A protein surface that mixes leucine, valine and proline side chains with charged groups and exposed backbone poses a double problem: a partner must cover the nonpolar parts while making up for the water it strips from the polar ones. The site in this case belonged to a thioesterase domain-containing protein from Xylariomycetidae, and the partner was a helical minibinder of 87 residues.

Target sequence: MASTPDSTPSDLAHFLRIPWCAKYLNEPLVHVWAPPPSRILKPTGEDTLWSTTLNTRETFSAFIAFYNKPEQPTARVDQVRAFLTADHGLQGYPGVIHGGIVATILDEVTGLLPTLNRDRTAFPRISYMTAYLNTTYRQPVRTPATILVSATITKSEGRKLYIKGTIQDEAGTVLAEADVLFVALKHRL

Starting binder: NIGVDTPEEERKRTRAEVAVYYARQIERDGIGESDAVTLEQAEQLLADLLDARRDQEDTGIEYADPDDIEAAIEVLREYIAIKRAAQ

Predicted complex (target, then binder):
Amino acid sequence: MASTPDSTPSDLAHFLRIPWCAKYLNEPLVHVWAPPPSRILKPTGEDTLWSTTLNTRETFSAFIAFYNKPEQPTARVDQVRAFLTADHGLQGYPGVIHGGIVATILDEVTGLLPTLNRDRTAFPRISYMTAYLNTTYRQPVRTPATILVSATITKSEGRKLYIKGTIQDEAGTVLAEADVLFVALKHRL
Amino acid sequence: NIGVDTPEEERKRTRAEVAVYYARQIERDGIGESDAVTLEQAEQLLADLLDARRDQEDTGIEYADPDDIEAAIEVLREYIAIKRAAQ
């Protein structure tokens, strides 16, 4: 008997059942993006990592994104946030998420910003590549835990998109952060 | 059966909770002003609430607060009517 969790409605409900997460989700301008696109396996196998490998009860059992809807429909969204619930399958040391996985979280959530703005037609339909992901580890990211990850555009210059990512716990403590540069591909070949 | 849903009960609970959430957002936005969900999505959310209400009446299982379910149904019906009229 194969039981496939319905990741879209069940992930939102999961975070709505966590009071400190529900407070964010009930803020007036919030638009929920669930599932995030990487949680959807594509026919080509694109997004296998986040849709399959890191989508289990033992890894990331729930993942949603959300952002404040801008007043103007075509305006760029400058910040996306995400809730993730992380479990023991992600640990390096017992009870602590492996540092490579921390970087993977920051890479994924910061990458949602160019994707979202392409989907909203605020950016041209082009691909972005990560040029660097400069990760700073401030405190251990515990597991099991639910975390808030935020990604904010700090600068946009031509093909370059600079994004700051942070991971916070329930108390609002910044546990890790990244300075990320995405570069748009030079021409559509 | 304390705290343990069958898969079907968990699915219905999840869908009811999500529908109540979006109905509250629509109401907060102003029902005539909101674009929180598409017409098709709203129709599905309403169907989910009606299914949960019917099952609750039949079985006694409380998928969400009954008052919240009723309020959400009313909001979604008004929202759907407005969206259909605007098509």

All structures and binding effects here were computed, and experiments might show otherwise.

In the starting model, the binder's first helix laid T14, V18, Y21 and Y22 against a nonpolar stretch formed by target P9, L12, A13, L16, L25 and V32. Binder E10 and E17 paired with target R17, binder Q25 hydrogen-bonded to the backbone of target V30, and D35, in a binder loop, paired with target K69. Each candidate was made from the current lead and compared with it. All mutations refer to the binder.

The first candidate, R13Y+Y21N+D35Q, came out far behind in the prediction. Binder Y21 had rested against target L12, L16, L25 and V32 and hydrogen-bonded to the L25 backbone, D35 had supplied a salt bridge, and R13 had only grazed target R17. The mutant could not be placed reliably on the target, and no single mutation could be blamed.

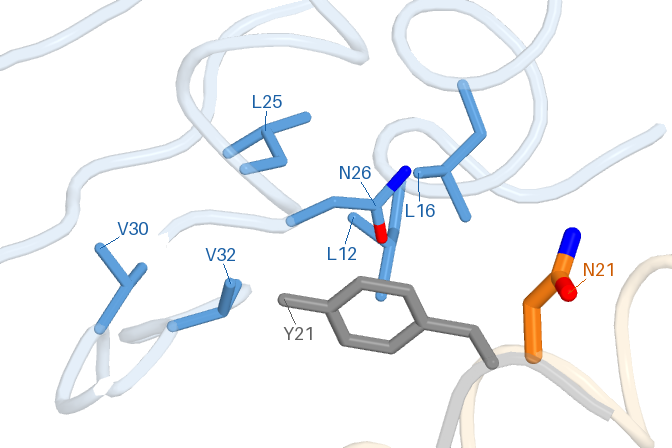
Y21N among target L12, L16, L25 and V32, with the old side chain in gray, the new one in orange and target residues in blue. Dashes in these pictures mark polar contacts in a single prediction; the discussion ignores those that don't recur across predictions.

E17W lowered the predicted affinity. On the first helix, a salt bridge to target R17 gave way to an indole lying against that arginine. Aromatic rings can associate well with arginine, but here the opposite charge appeared to be worth more.

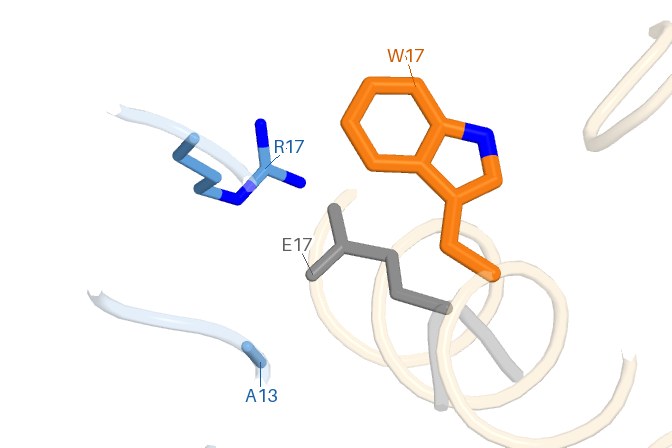
E17W beside target A13 and R17.

R13I was predicted to bind far worse. Both side chains made only glancing contact with target R17 from the first helix, so the contacts did not explain the loss.

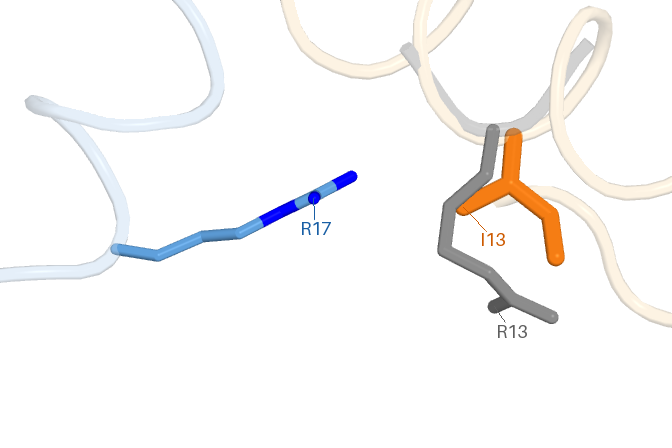
R13I near target R17.

Y21S ranked far lower, and the model found no dependable arrangement of the complex. Serine kept a hydroxyl but lacked the ring that had covered the target's leucines and carried the tyrosine hydroxyl to the backbone of target L25. Made alone, this mutation suggested that Y21 was an anchor.

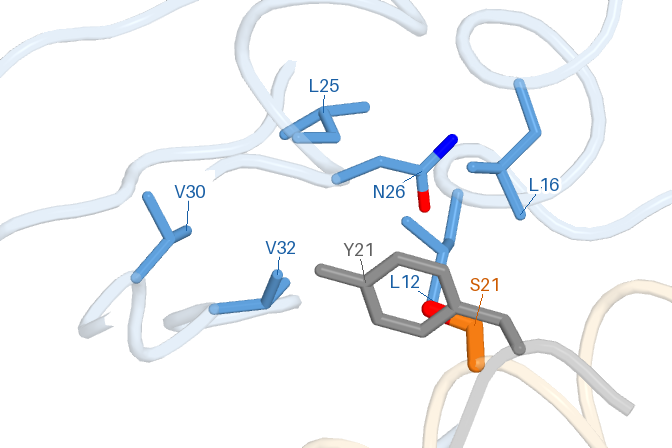
Y21S with target L12, L16, L25 and V32.

Y22M was predicted to be neutral, and the starting design remained the current lead. The tyrosine had leaned on target L12, whereas methionine met target M1, and a hydrogen bond appeared between binder D29 and target H31. The new contacts may have offset the old one.

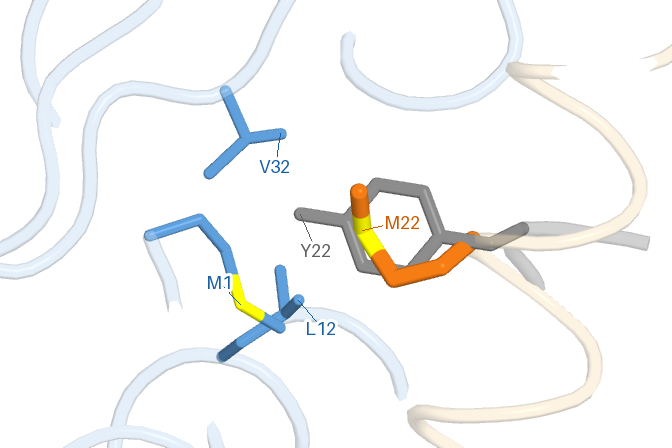
Y22M with target M1, L12 and V32.

D29E came out ahead in the prediction and became the current lead. The aspartate, on the first helix, had no lasting partner on the target, while glutamate formed a salt bridge with target K69. One extra methylene presumably brought the same charge within reach. Binder R28 also gained a hydrogen bond to the backbone of target N26.

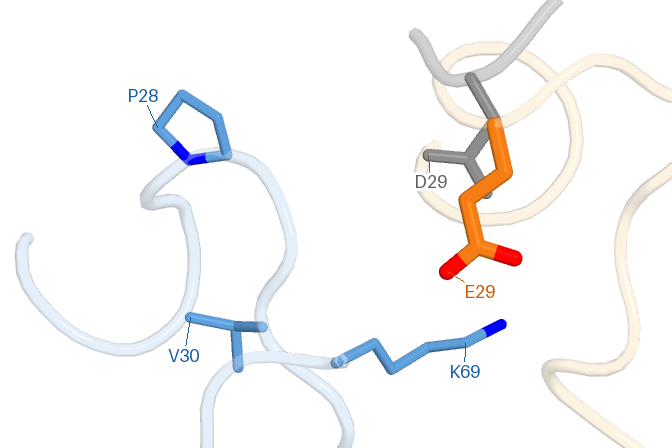
D29E with target P28, V30 and K69.

With Q25R, predicted affinity was higher, and the mutation was carried forward alongside D29E. In the preceding lead, this glutamine had only brushed target L25, N26 and V30. Arginine lay against V30 and hydrogen-bonded to the target backbone at L25, E27, P28 and V30, although binder R28 lost its bond to target N26. A guanidinium group donates hydrogen bonds in several directions, which probably suited the carbonyls in and around this target loop.

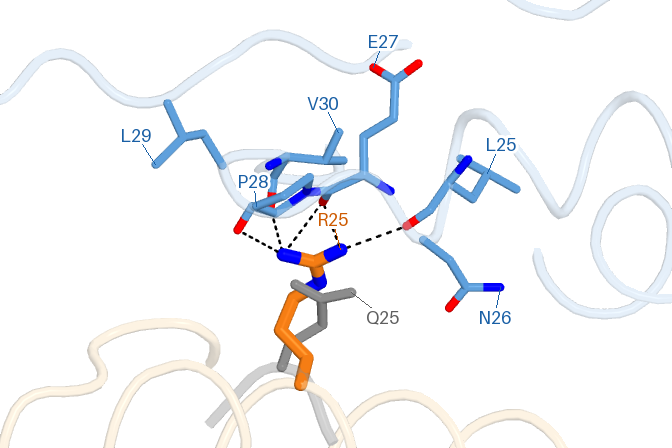
Q25R beside the target segment from L25 to V30.

E10D+R13L+A36R was predicted to be deleterious. Shortening binder E10 reduced its salt bridge with target R17 to a faint contact, and position 13 stayed marginal. In the binder loop, R36 bonded to the backbone of target V30, while binder R25 shifted its packing from target V30 to N26. Binder E29 and D35 both lost their bridges to target K69. Broken charge pairs were a plausible cause, though the mutations could not be separated here.

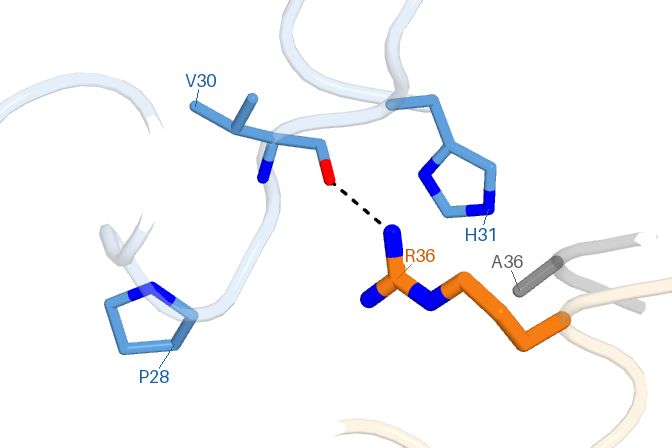
A36R with target P28, V30 and H31.

T14A+Q41E+D67E ranked higher, and all three mutations entered the current lead. Threonine had pressed against target S10 and A13, whereas alanine sat lightly by target P9, S10, A13 and R17. Positions 41 and 67, on the binder's second and third helices, made no persistent target contact before or after. A smaller residue may have eased the fit between the helices, or the added negative charge may have acted at a distance, but neither effect was isolated.

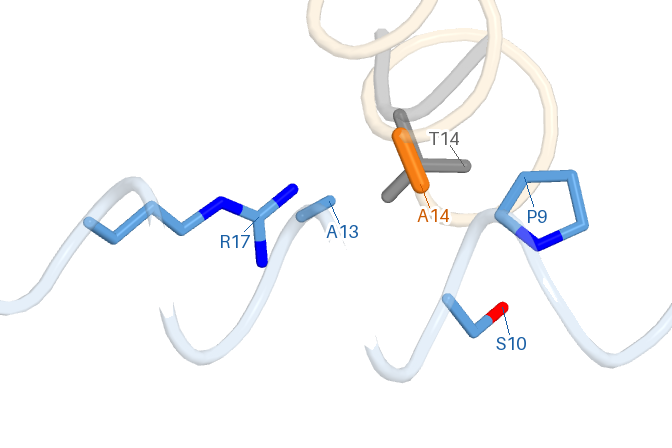
T14A facing target P9, S10, A13 and R17.

For R13Q+R15L+R25I, predicted affinity was far lower. Binder position 13 still skimmed target R17 and position 15 still lay on target P9. Isoleucine at 25, however, had no side-chain donors to keep the arginine's hydrogen bonds and scarcely reached target L25. Binder R28 picked up bonds to the backbone of target N26 and E27, while binder E10 lost its salt bridge. Losing the R25 network was a likely contributor, although R13I had shown that a change at 13 could be costly by itself.

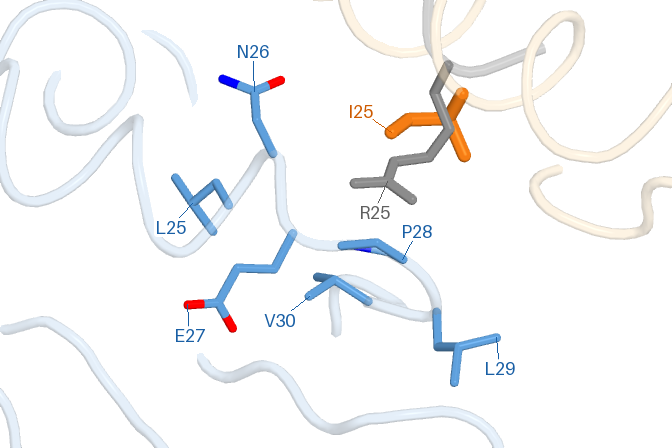
R25I beside the target segment from L25 to V30.

R25Y was predicted to bind worse. Tyrosine still covered target V30 and hydrogen-bonded to the backbone of target E27, L29 and V30, but the bonds to target L25 and P28 were gone, and binder Y21 lost its packing against target V32. A neutral hydroxyl on a rigid ring seemed an incomplete substitute for a flexible, charged donor.

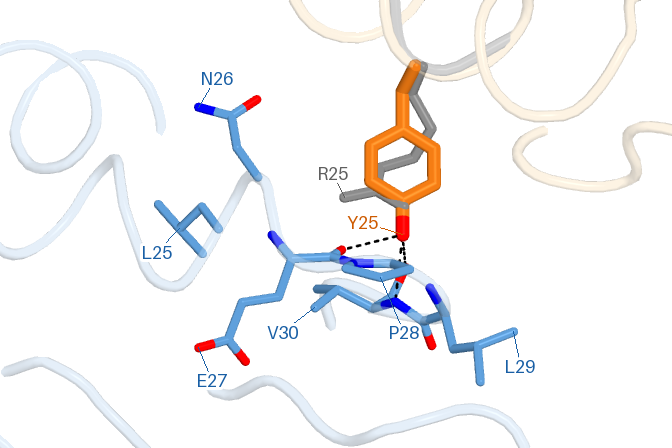
R25Y with target L25, E27, P28, L29 and V30.

A36R alone came out level in the prediction and was not kept. Alanine had just grazed target H31, whereas arginine rested on it and bonded to the backbone of target V30. Binder R25 again moved its packing from target V30 to N26, so one contact may have been traded for another. This result pointed toward E10D or R13L as the liability in the earlier triple mutant, although the lead had changed in between.

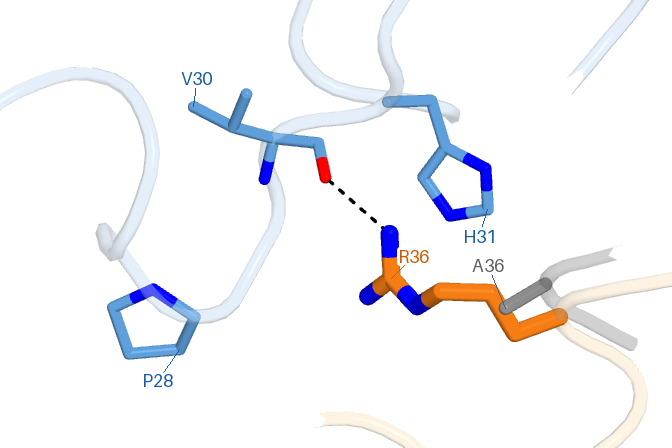
A36R near target P28, V30 and H31.

A14L fell far behind in the prediction. Leucine restored the packing against target S10 and A13 that threonine had once made and alanine had largely given up. More contact was evidently no advantage here, perhaps because a bulky side chain kept the binder and target helices from settling together.

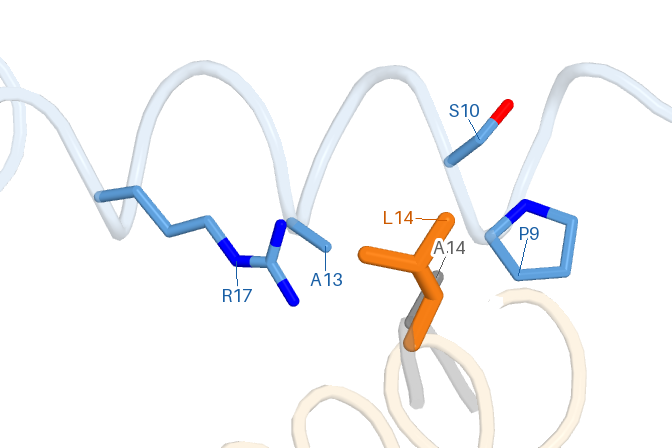
A14L facing target P9, S10, A13 and R17.

Y21D was predicted to be strongly deleterious, and no trustworthy binding geometry emerged. The mutation removed the ring and its hydrogen-bonding hydroxyl, and offered the target's leucine-rich patch a carboxylate that would be costly to bury. As with serine, a short polar residue appeared unable to do the tyrosine's work.

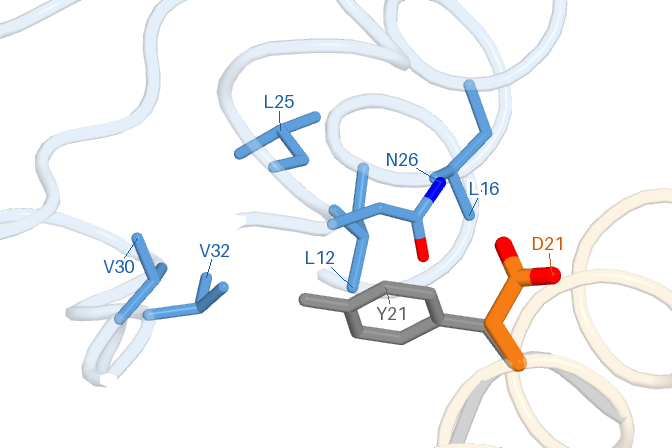
Y21D laid onto the earlier design's pose, with target L12, L16, L25 and V32.

E10I+Y21D+D35S ranked far lower and could not be positioned with confidence. Besides the tyrosine, it removed acidic partners of target R17 and K69. Because Y21D alone had already produced a large predicted loss, the cost of the other two mutations remained unknown.

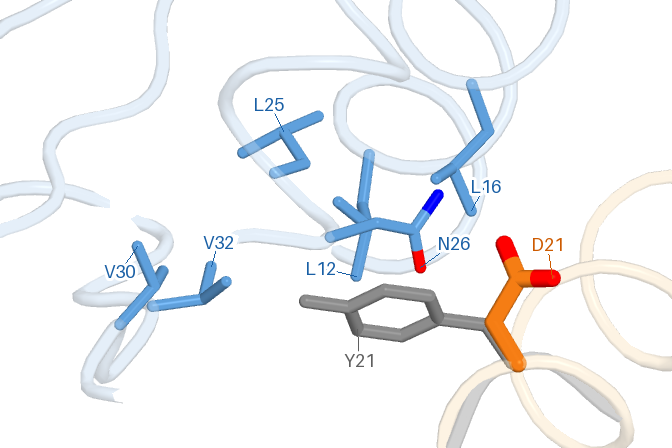
Y21D from the triple mutant, laid onto the earlier design's pose among target L12, L16, L25 and V32.

Y22H gave a lower predicted affinity. Histidine kept only a trace of the tyrosine's contact with target L12. Since methionine had been tolerated earlier, this position seemed to need nonpolar bulk more than a ring as such.

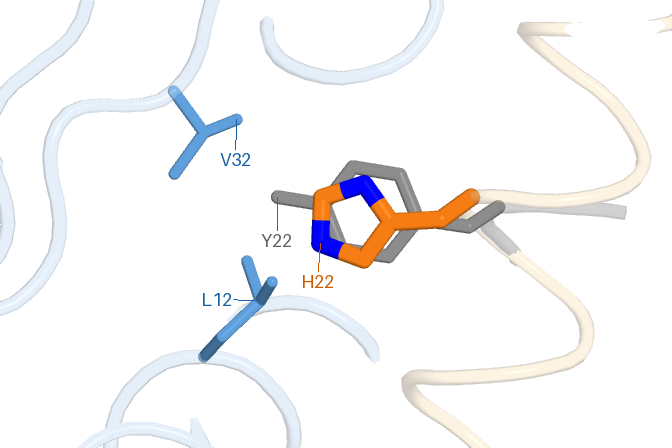
Y22H beside target L12 and V32.

A36L left the ranking about unchanged and was not adopted. Leucine made only slight contact with target V30 and H31, little more than alanine had. Binder Y21 exchanged packing on target V32 for N26, and binder R25 lost its bonds to target L25 and E27, at no evident net cost. Loop position 36 thus appeared permissive.

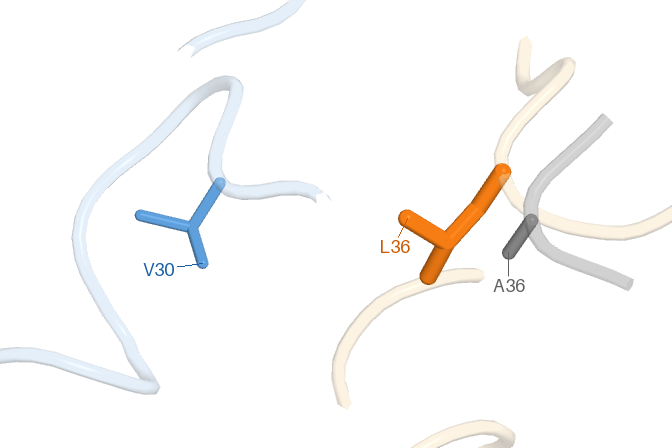
A36L near target V30.

R15M came out behind in the prediction. The arginine, on the first helix, had lain against target P9, while methionine held no stable target contact. The lost packing could account for the decline, and removing a positive charge near target D6 may also have mattered.

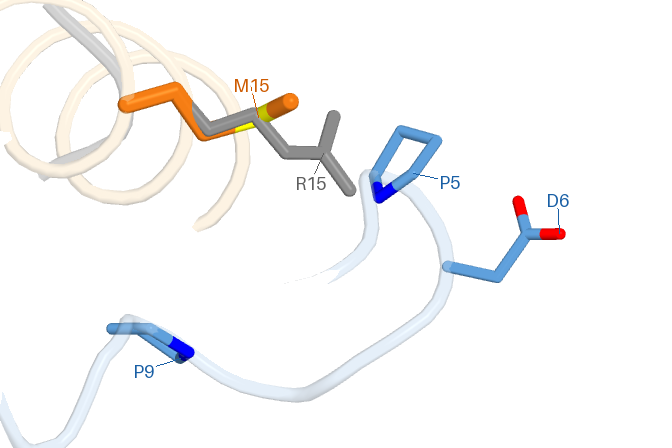
R15M with target P5, D6 and P9.

The best design overall carried T14A+Q25R+D29E+Q41E+D67E. It was predicted to bind far better than the starting design, with a confidently modelled interface.

Final binder: NIGVDTPEEERKRARAEVAVYYARRIEREGIGESDAVTLEEAEQLLADLLDARRDQEDTGIEYADPEDIEAAIEVLREYIAIKRAAQ

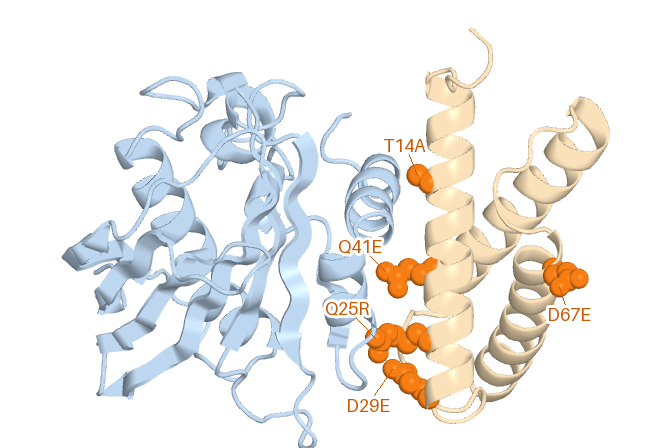
The final complex, with the target in pale blue, the binder in pale orange and the side chains that differ from the start as orange spheres.

For this target, the predictions favored a helix with a nonpolar face and polar partners on either side. Binder Y21 was central, combining a large ring for target L12, L16, L25 and V32 with a hydroxyl for the backbone. Binder V18, Y22 and R15 extended the packing over target P9, L12 and A13. At binder position 25, arginine was preferred as a donor to the target loop's backbone, and at position 14 the favored design had a small alanine.

Acidic side chains were favored opposite the target's cations, with binder E10 and E17 facing target R17 and binder D35 facing target K69. Glutamate was preferred to aspartate at binder position 29, although its salt bridge was not among the final model's steady contacts. The predictions argued against short polar residues at 21, bulk at 14, histidine at 22, methionine at 15, and trading the charges at 17 or 25 for aromatic rings. They also favored keeping binder R13, despite how little of the target it touched.